The target is thioredoxin from Acroporidae: MLEFEGSEKEYEHILKSYPDKLLVIDFFAEWCGPCRHMKPCLRECDEKYPEIVIVKVDVDANEAVANKENIEVMPTFIFYKNGMKLGEFSGSSKEALMNKIQEFLNDK

The starting antibody Fv, with heavy (H:) and light (L:) chains each numbered sequentially and target residues left unprefixed: VH: QVHLEESGGGLVKPGGSLRLSCVASGFTSGFASMSWIRQAPGKGLEWLSYIWRREALISNADSMKGRFTISRDNARSSLYLQVHSLRVEDTAVYYCARRGRPSPGDPARTWHWGQGTLVTVSS VL: QSALTQPPSASGTPGQRVTISCSGSSSLTDDDYVHWYQQLPGTAPKLLIYSDNKRPSGVPDRFSGSRSGTSASLAISGLRSEDEADYYCAASHSSGDGMVFGTGTKVTVL

A model of the two together, with the target as the first chain:
Amino acid sequence: MLEFEGSEKEYEHILKSYPDKLLVIDFFAEWCGPCRHMKPCLRECDEKYPEIVIVKVDVDANEAVANKENIEVMPTFIFYKNGMKLGEFSGSSKEALMNKIQEFLNDK
Amino acid sequence: QVHLEESGGGLVKPGGSLRLSCVASGFTSGFASMSWIRQAPGKGLEWLSYIWRREALISNADSMKGRFTISRDNARSSLYLQVHSLRVEDTAVYYCARRGRPSPGDPARTWHWGQGTLVTVSS
Amino acid sequence: QSALTQPPSASGTPGQRVTISCSGSSSLTDDDYVHWYQQLPGTAPKLLIYSDNKRPSGVPDRFSGSRSGTSASLAISGLRSEDEADYYCAASHSSGDGMVFGTGTKVTVL
Repeated sequence: MLEFEGSEKEYEHILKSYPDKLLVIDFFAEWCGPCRHMKPCLRECDEKYPEIVIVKVDVDANEAVANKENIEVMPTFIFYKNGMKLGEFSGSSKEALMNKIQEFLNDK
Repeated sequence: QVHLEESGGGLVKPGGSLRLSCVASGFTSGFASMSWIRQAPGKGLEWLSYIWRREALISNADSMKGRFTISRDNARSSLYLQVHSLRVEDTAVYYCARRGRPSPGDPARTWHWGQGTLVTVSS
Repeated sequence: QSALTQPPSASGTPGQRVTISCSGSSSLTDDDYVHWYQQLPGTAPKLLIYSDNKRPSGVPDRFSGSRSGTSASLAISGLRSEDEADYYCAASHSSGDGMVFGTGTKVTVL
């Protein structure tokens, strides 16, 4: 898993840096219990799906990026492929996250 | 220069109420997480509550449930803790803390602390 | 069981190395970062080590952190009289809510 820390321009660059991979952008805070409960699921997904890149974004370290993505709740997962936003999911349901990943991996 | 200034502490009788305030300055944004922490005399540190961006994400310690209300006013760069039904065991120094980087070279995982405000609960 | 356990005290003479353990078998996993705070007498805590082993700007390199599984350690090399303080580890609470501090260690310079 990749930990992102940088500017909006650097974030936009990261979104395009993994051609043909599904980017799963995880917006979190360290004190957020539901965010932390998703860590085992994210690790499992990272190991299971070589076609994904998980990018962790601490909202307190990346205020401009969190504001640009209009993050209002945590955890929030945003899905990108080739710089295009595919969708988002908020909450701590492991099943729902895995279903979203499979949906976007199967969707062209 | 980054600075956090707490106020509103003092001597209060059991059953009383206080409103603690914290003003943050020197940060480029008002959205990062803020927290209250307390330390009773001669004791360790206890995280009390957290707030991010606005009132949408709040987490409170079990010891504070039902007696405390955290809030923030981002336009004034201020954090508040309204405390009701004070007990002698609530006697402590209350610290305000904020996350975020104050300078480009500083780590973002740092909590920046004020100097604290003393609350004494005594008959 | 939310507290991280530290020895209540540690001591050394100037120039010695002192180590402080932090363990929390039920509240600390390999995925959790451990942070360390120094509290000098009469002052607010100051971040000393973050993310297991990283030093903020301005923290001397004689302070170091390390991690092994569910245990973390702070080491103070070249102990100085100004290092006499309370030291706290901190991490996310494993059962969900917020952060937790360790029980604290008072370091005495003899």

All structures and binding effects here are computed, not measured.

## Trial 1

What do H:R54→I, H:L57→P and L:S94→G do together?

Prediction: Affinity is lower, so the starting design remains the parent. H:L57 in CDR-H2 rests against W31 and M74, while proline makes no lasting contact. The other positions contribute little directly, making this lost hydrophobic packing a plausible cause.

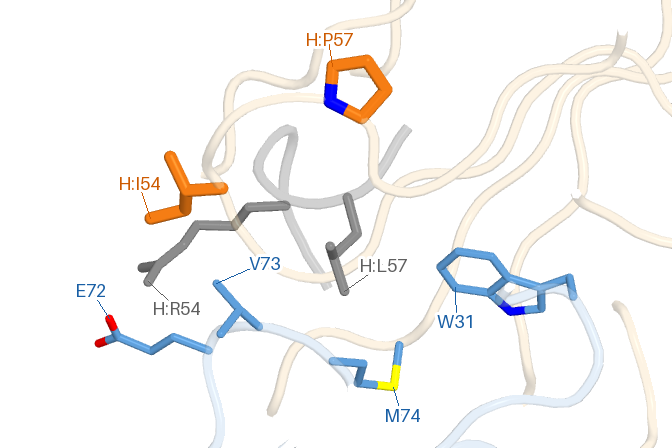
H:L57→P and H:R54→I near W31 and M74, with old side chains gray, new ones orange and target residues blue. Dashes in these pictures mark polar contacts in a single prediction; the text goes by what most predictions agree on, which may be fewer bonds.

## Trial 2

How does H:S29→N with H:W52→Y fare?

Prediction: The effect is negative, and the parent stays. H:W52 spreads across W31, V59, I71, E72 and M74. The smaller tyrosine no longer reaches E72, and neighboring H:S33 loses W31. H:N29 packs against E63 where serine made a hydrogen bond.

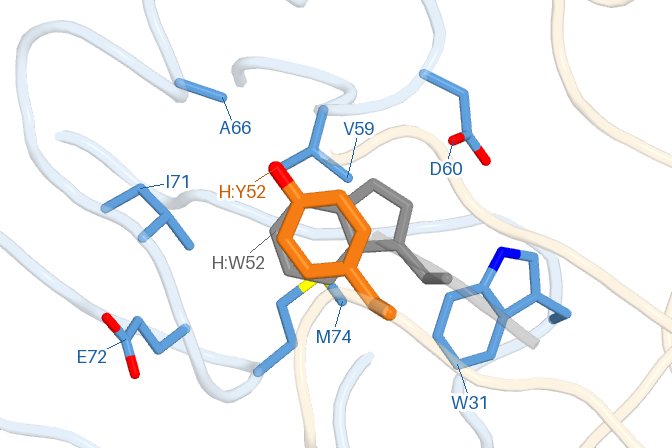
H:W52→Y among W31, V59, I71, E72 and M74.

## Trial 3

What about H:S29→N, H:E55→Q and L:M99→N?

Prediction: Affinity is higher, and this becomes the parent. H:E55 has no stable contact, but glutamine lies against V73 and M74 and hydrogen-bonds to the M74 backbone. Its neutral amide, which can donate such a bond, may outweigh the contact that fades at H:29 (E63) and L:99 (E30).

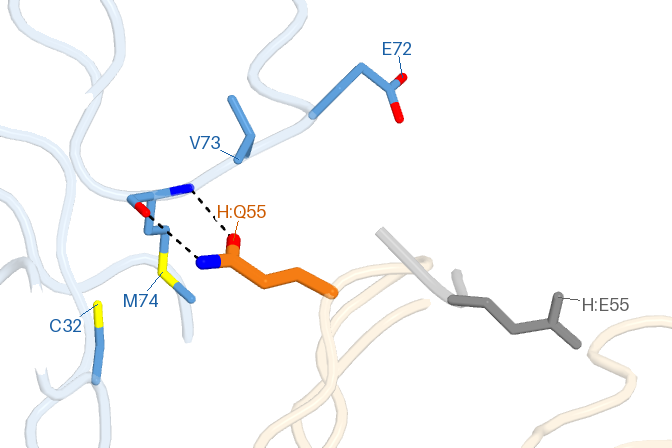
H:E55→Q beside V73 and M74, with the old binder laid onto the new pose.

## Trial 4

What happens with H:L57→F and H:R109→L?

Prediction: This is a better predicted binder and the new parent. Phenylalanine extends leucine's W31 contact to C32, P34 and M74. In CDR-H3, H:L109 trades arginine's salt bridge with E30 for packing against D60 and A61. Both substitutions plausibly help by covering more surface.

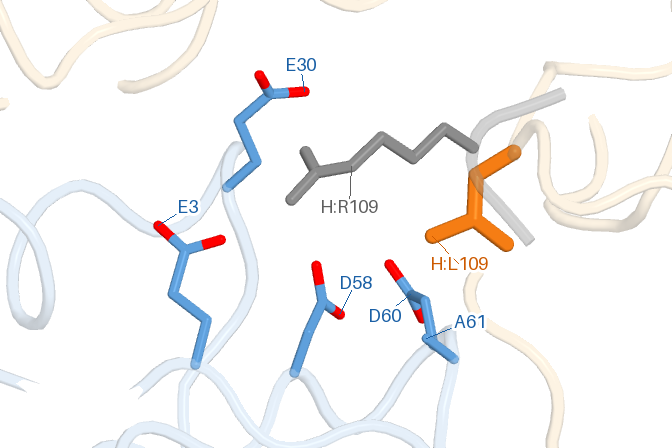
H:R109→L near E30, D60 and A61.

## Trial 5

What follows from H:R99→V and L:G98→F?

Prediction: Affinity is much lower, and the parent is kept. H:R99 forms salt bridges with E30 and D60, which valine cannot, and phenylalanine may crowd the space near W31 and G33. The variant cannot be placed reliably on the target, so both explanations are tentative.

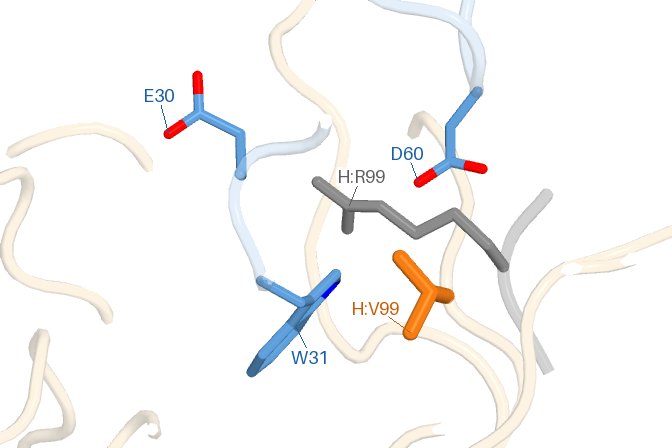
H:R99→V by E30, W31 and D60.

## Trial 6

And H:R53→I with L:G98→P?

Prediction: The effect is strongly negative, leaving the parent in place. H:R53 hydrogen-bonds to N67 and the I71 backbone and pairs with E72. Nonpolar isoleucine only grazes I71 and E72, and a new salt bridge from H:R54 to E72 apparently cannot compensate. L:98 stays marginal.

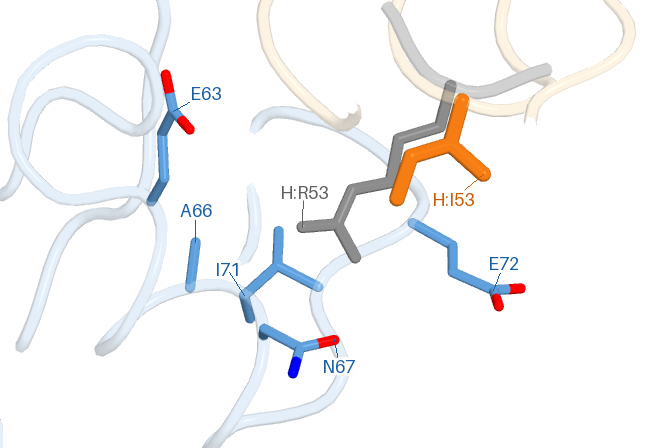
H:R53→I near N67, I71 and E72.

## Trial 7

How do H:W52→Y, L:T29→D and L:S92→L combine?

Prediction: They give a much poorer predicted binder, and the parent stands. Tyrosine gives up E72 and V73, while L:L92 gains W31 packing but loses serine's hydrogen bond to the E30 backbone. These losses seem to outweigh the new salt bridge from L:D29 to R36.

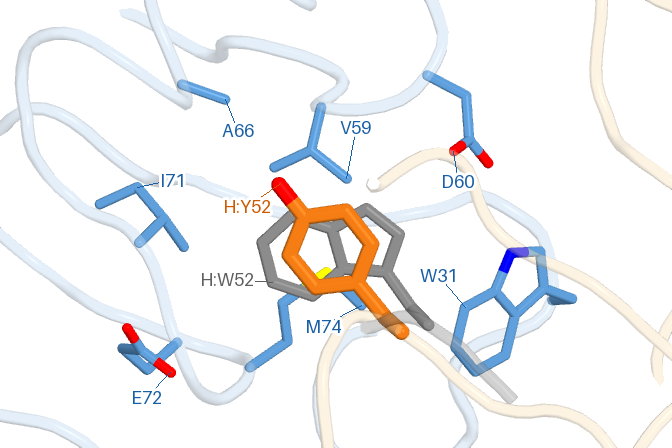
H:W52→Y by W31, I71, E72 and M74.

## Trial 8

What comes of H:S33→R, L:S94→G and L:G98→D?

Prediction: Affinity is far lower, so none carries forward. H:S33 in CDR-H1 sits against W31 and hydrogen-bonds to D60. Arginine loses that bond despite its complementary charge, and H:W111 loses W31, suggesting too little room. Both light-chain positions lose their faint contacts.

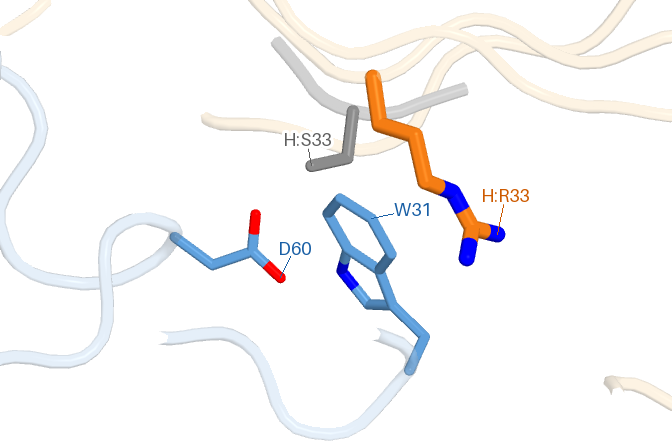
H:S33→R beside W31 and D60.

## Trial 9

What is the effect of H:N29→R, H:S33→Y and H:R53→T?

Prediction: It is strongly negative, and the parent stays. The replaced residues hydrogen-bond to E63, D60, and N67 and I71, respectively. Disturbing them all at once may be too much, but without a dependable modelled pose the new contacts are unknown.

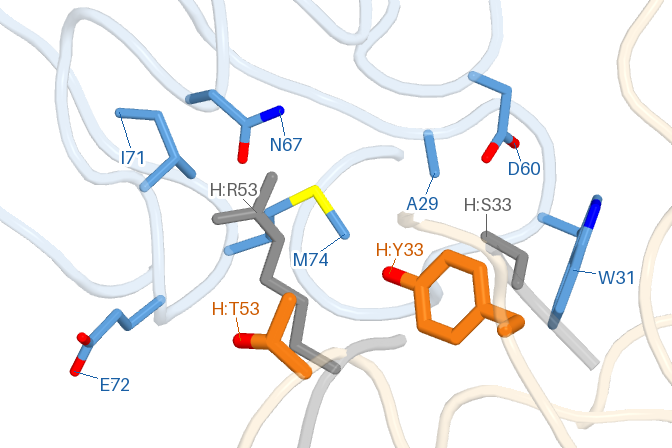
H:S33→Y and H:R53→T near W31, D60, N67 and E72.

## Trial 10

Where do H:S33→A, H:R99→V and H:R101→W lead?

Prediction: Affinity is much lower, and the parent is retained. The hydrogen bond from H:S33 to D60 disappears, as do the salt bridges from H:R99 to E30 and D60 and from H:R101 to E5. The binder shifts, with alanine and valine against W31 and tryptophan only brushing the target. Nonpolar groups seem poor partners for these acidic residues.

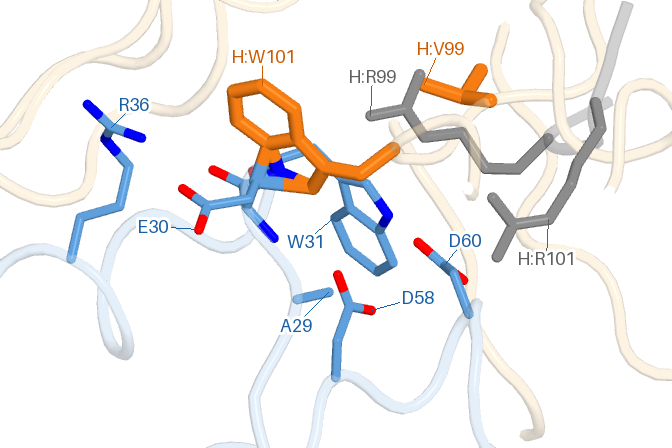
H:R101→W and H:R99→V near E30, W31 and D60, with the old binder laid onto the new pose.

## Trial 11

What about H:R53→L, L:H93→Y and L:D97→T?

Prediction: This is a far poorer predicted binder, so the parent remains. Like isoleucine, leucine cannot reproduce the polar bonds of H:R53 to N67, I71 and E72. L:Y93 keeps the backbone hydrogen bond to R36, and L:97 loses only a glancing contact, which points toward H:53.

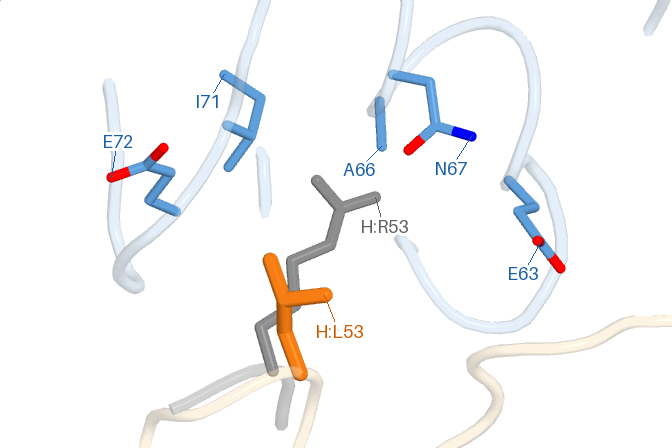
H:R53→L near N67, I71 and E72.

## Trial 12

How do H:S33→V and L:S94→P fare?

Prediction: Affinity is lower, and the parent stays. Valine keeps the W31 contact but has no hydroxyl for D60, and the salt bridges from H:R99 to E30 and H:R101 to E5 also vanish. A new backbone hydrogen bond from L:P94 to R36 does not appear to cover the cost.

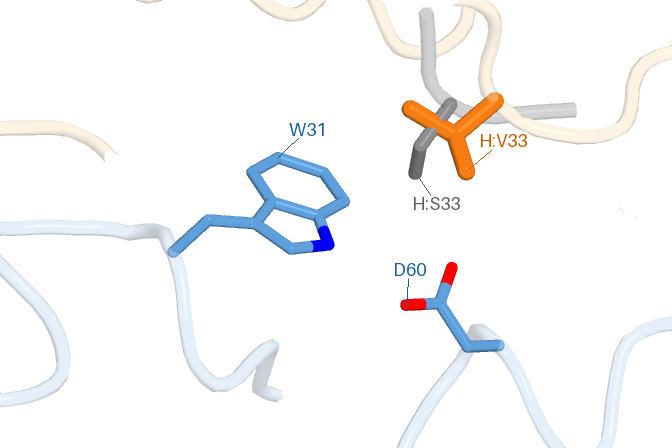
H:S33→V beside W31 and D60.

## Trial 13

What do H:Q55→K, H:L109→I and L:Y33→G bring?

Prediction: The effect is strongly negative, and none is kept. Lysine loses glutamine's hold on V73 and M74, while branched isoleucine meets E30 instead of D60 and A61. H:F57 also loses C32 and P34. With L:Y33 only marginally involved, the heavy-chain losses are the likelier cause.

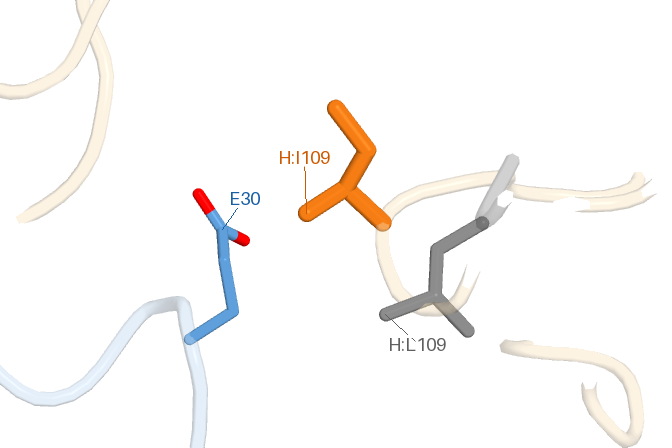
H:L109→I near E30, with the old binder laid onto the new pose.

## Trial 14

What happens with H:Y50→H and H:L109→E?

Prediction: Affinity is much lower, leaving the parent unchanged. Histidine still touches W31, though H:W111 no longer does. Glutamate gives up leucine's packing on D60 and A61 and sits near E5, where like charges probably repel.

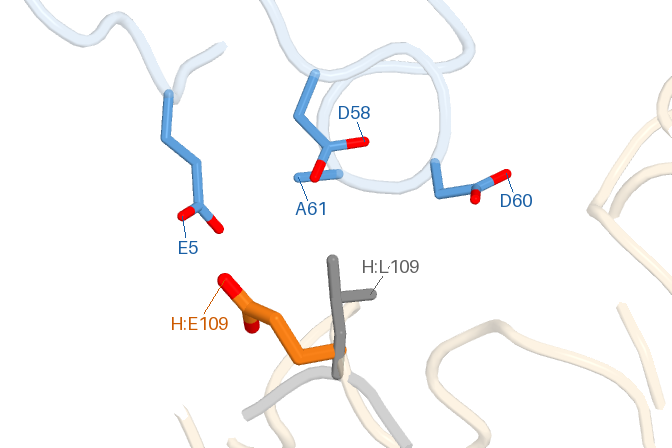
H:L109→E near E5, D58, D60 and A61.

## What the target wants

The best design comes from trial 4 and is a far better predicted binder than the start, with a confidently modelled interface. It carries H:S29→N, H:E55→Q, H:L57→F, H:R109→L and L:M99→N: VH: QVHLEESGGGLVKPGGSLRLSCVASGFTNGFASMSWIRQAPGKGLEWLSYIWRRQAFISNADSMKGRFTISRDNARSSLYLQVHSLRVEDTAVYYCARRGRPSPGDPALTWHWGQGTLVTVSS VL: QSALTQPPSASGTPGQRVTISCSGSSSLTDDDYVHWYQQLPGTAPKLLIYSDNKRPSGVPDRFSGSRSGTSASLAISGLRSEDEADYYCAASHSSGDGNVFGTGTKVTVL

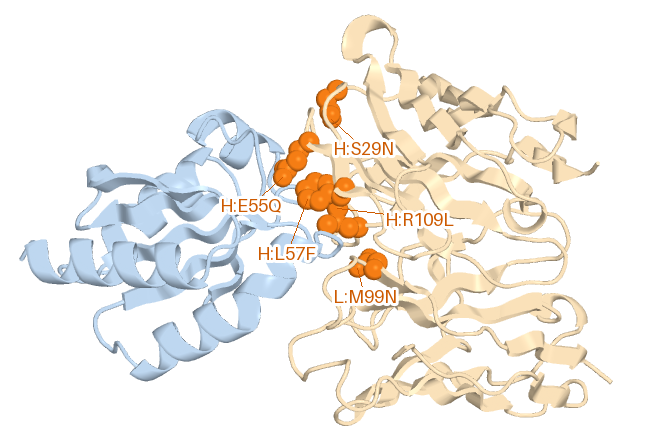
The final complex, with the target pale blue, the binder pale orange and side chains that differ from the start as orange spheres.

The predictions favor large aromatics around W31 and M74, especially H:W52 and H:F57, supported by H:Y50 and H:W111. They also favor a small hydroxyl at H:33 for D60, a neutral amide at H:55 for the M74 backbone, and leucine at H:109 against D60 and A61. Charge matters locally: H:R53 meets E72, H:R99 meets E30 and D60, and H:R101 meets E5, while L:D31 and L:D32 face the basic patch of R36, K39 and R43.

The predictions disfavor nonpolar replacements for those arginines, bulk or a missing hydroxyl at H:33, a smaller ring at H:52, proline at H:57 and negative charge at H:109. Because every trial combines substitutions, each individual preference remains an inference.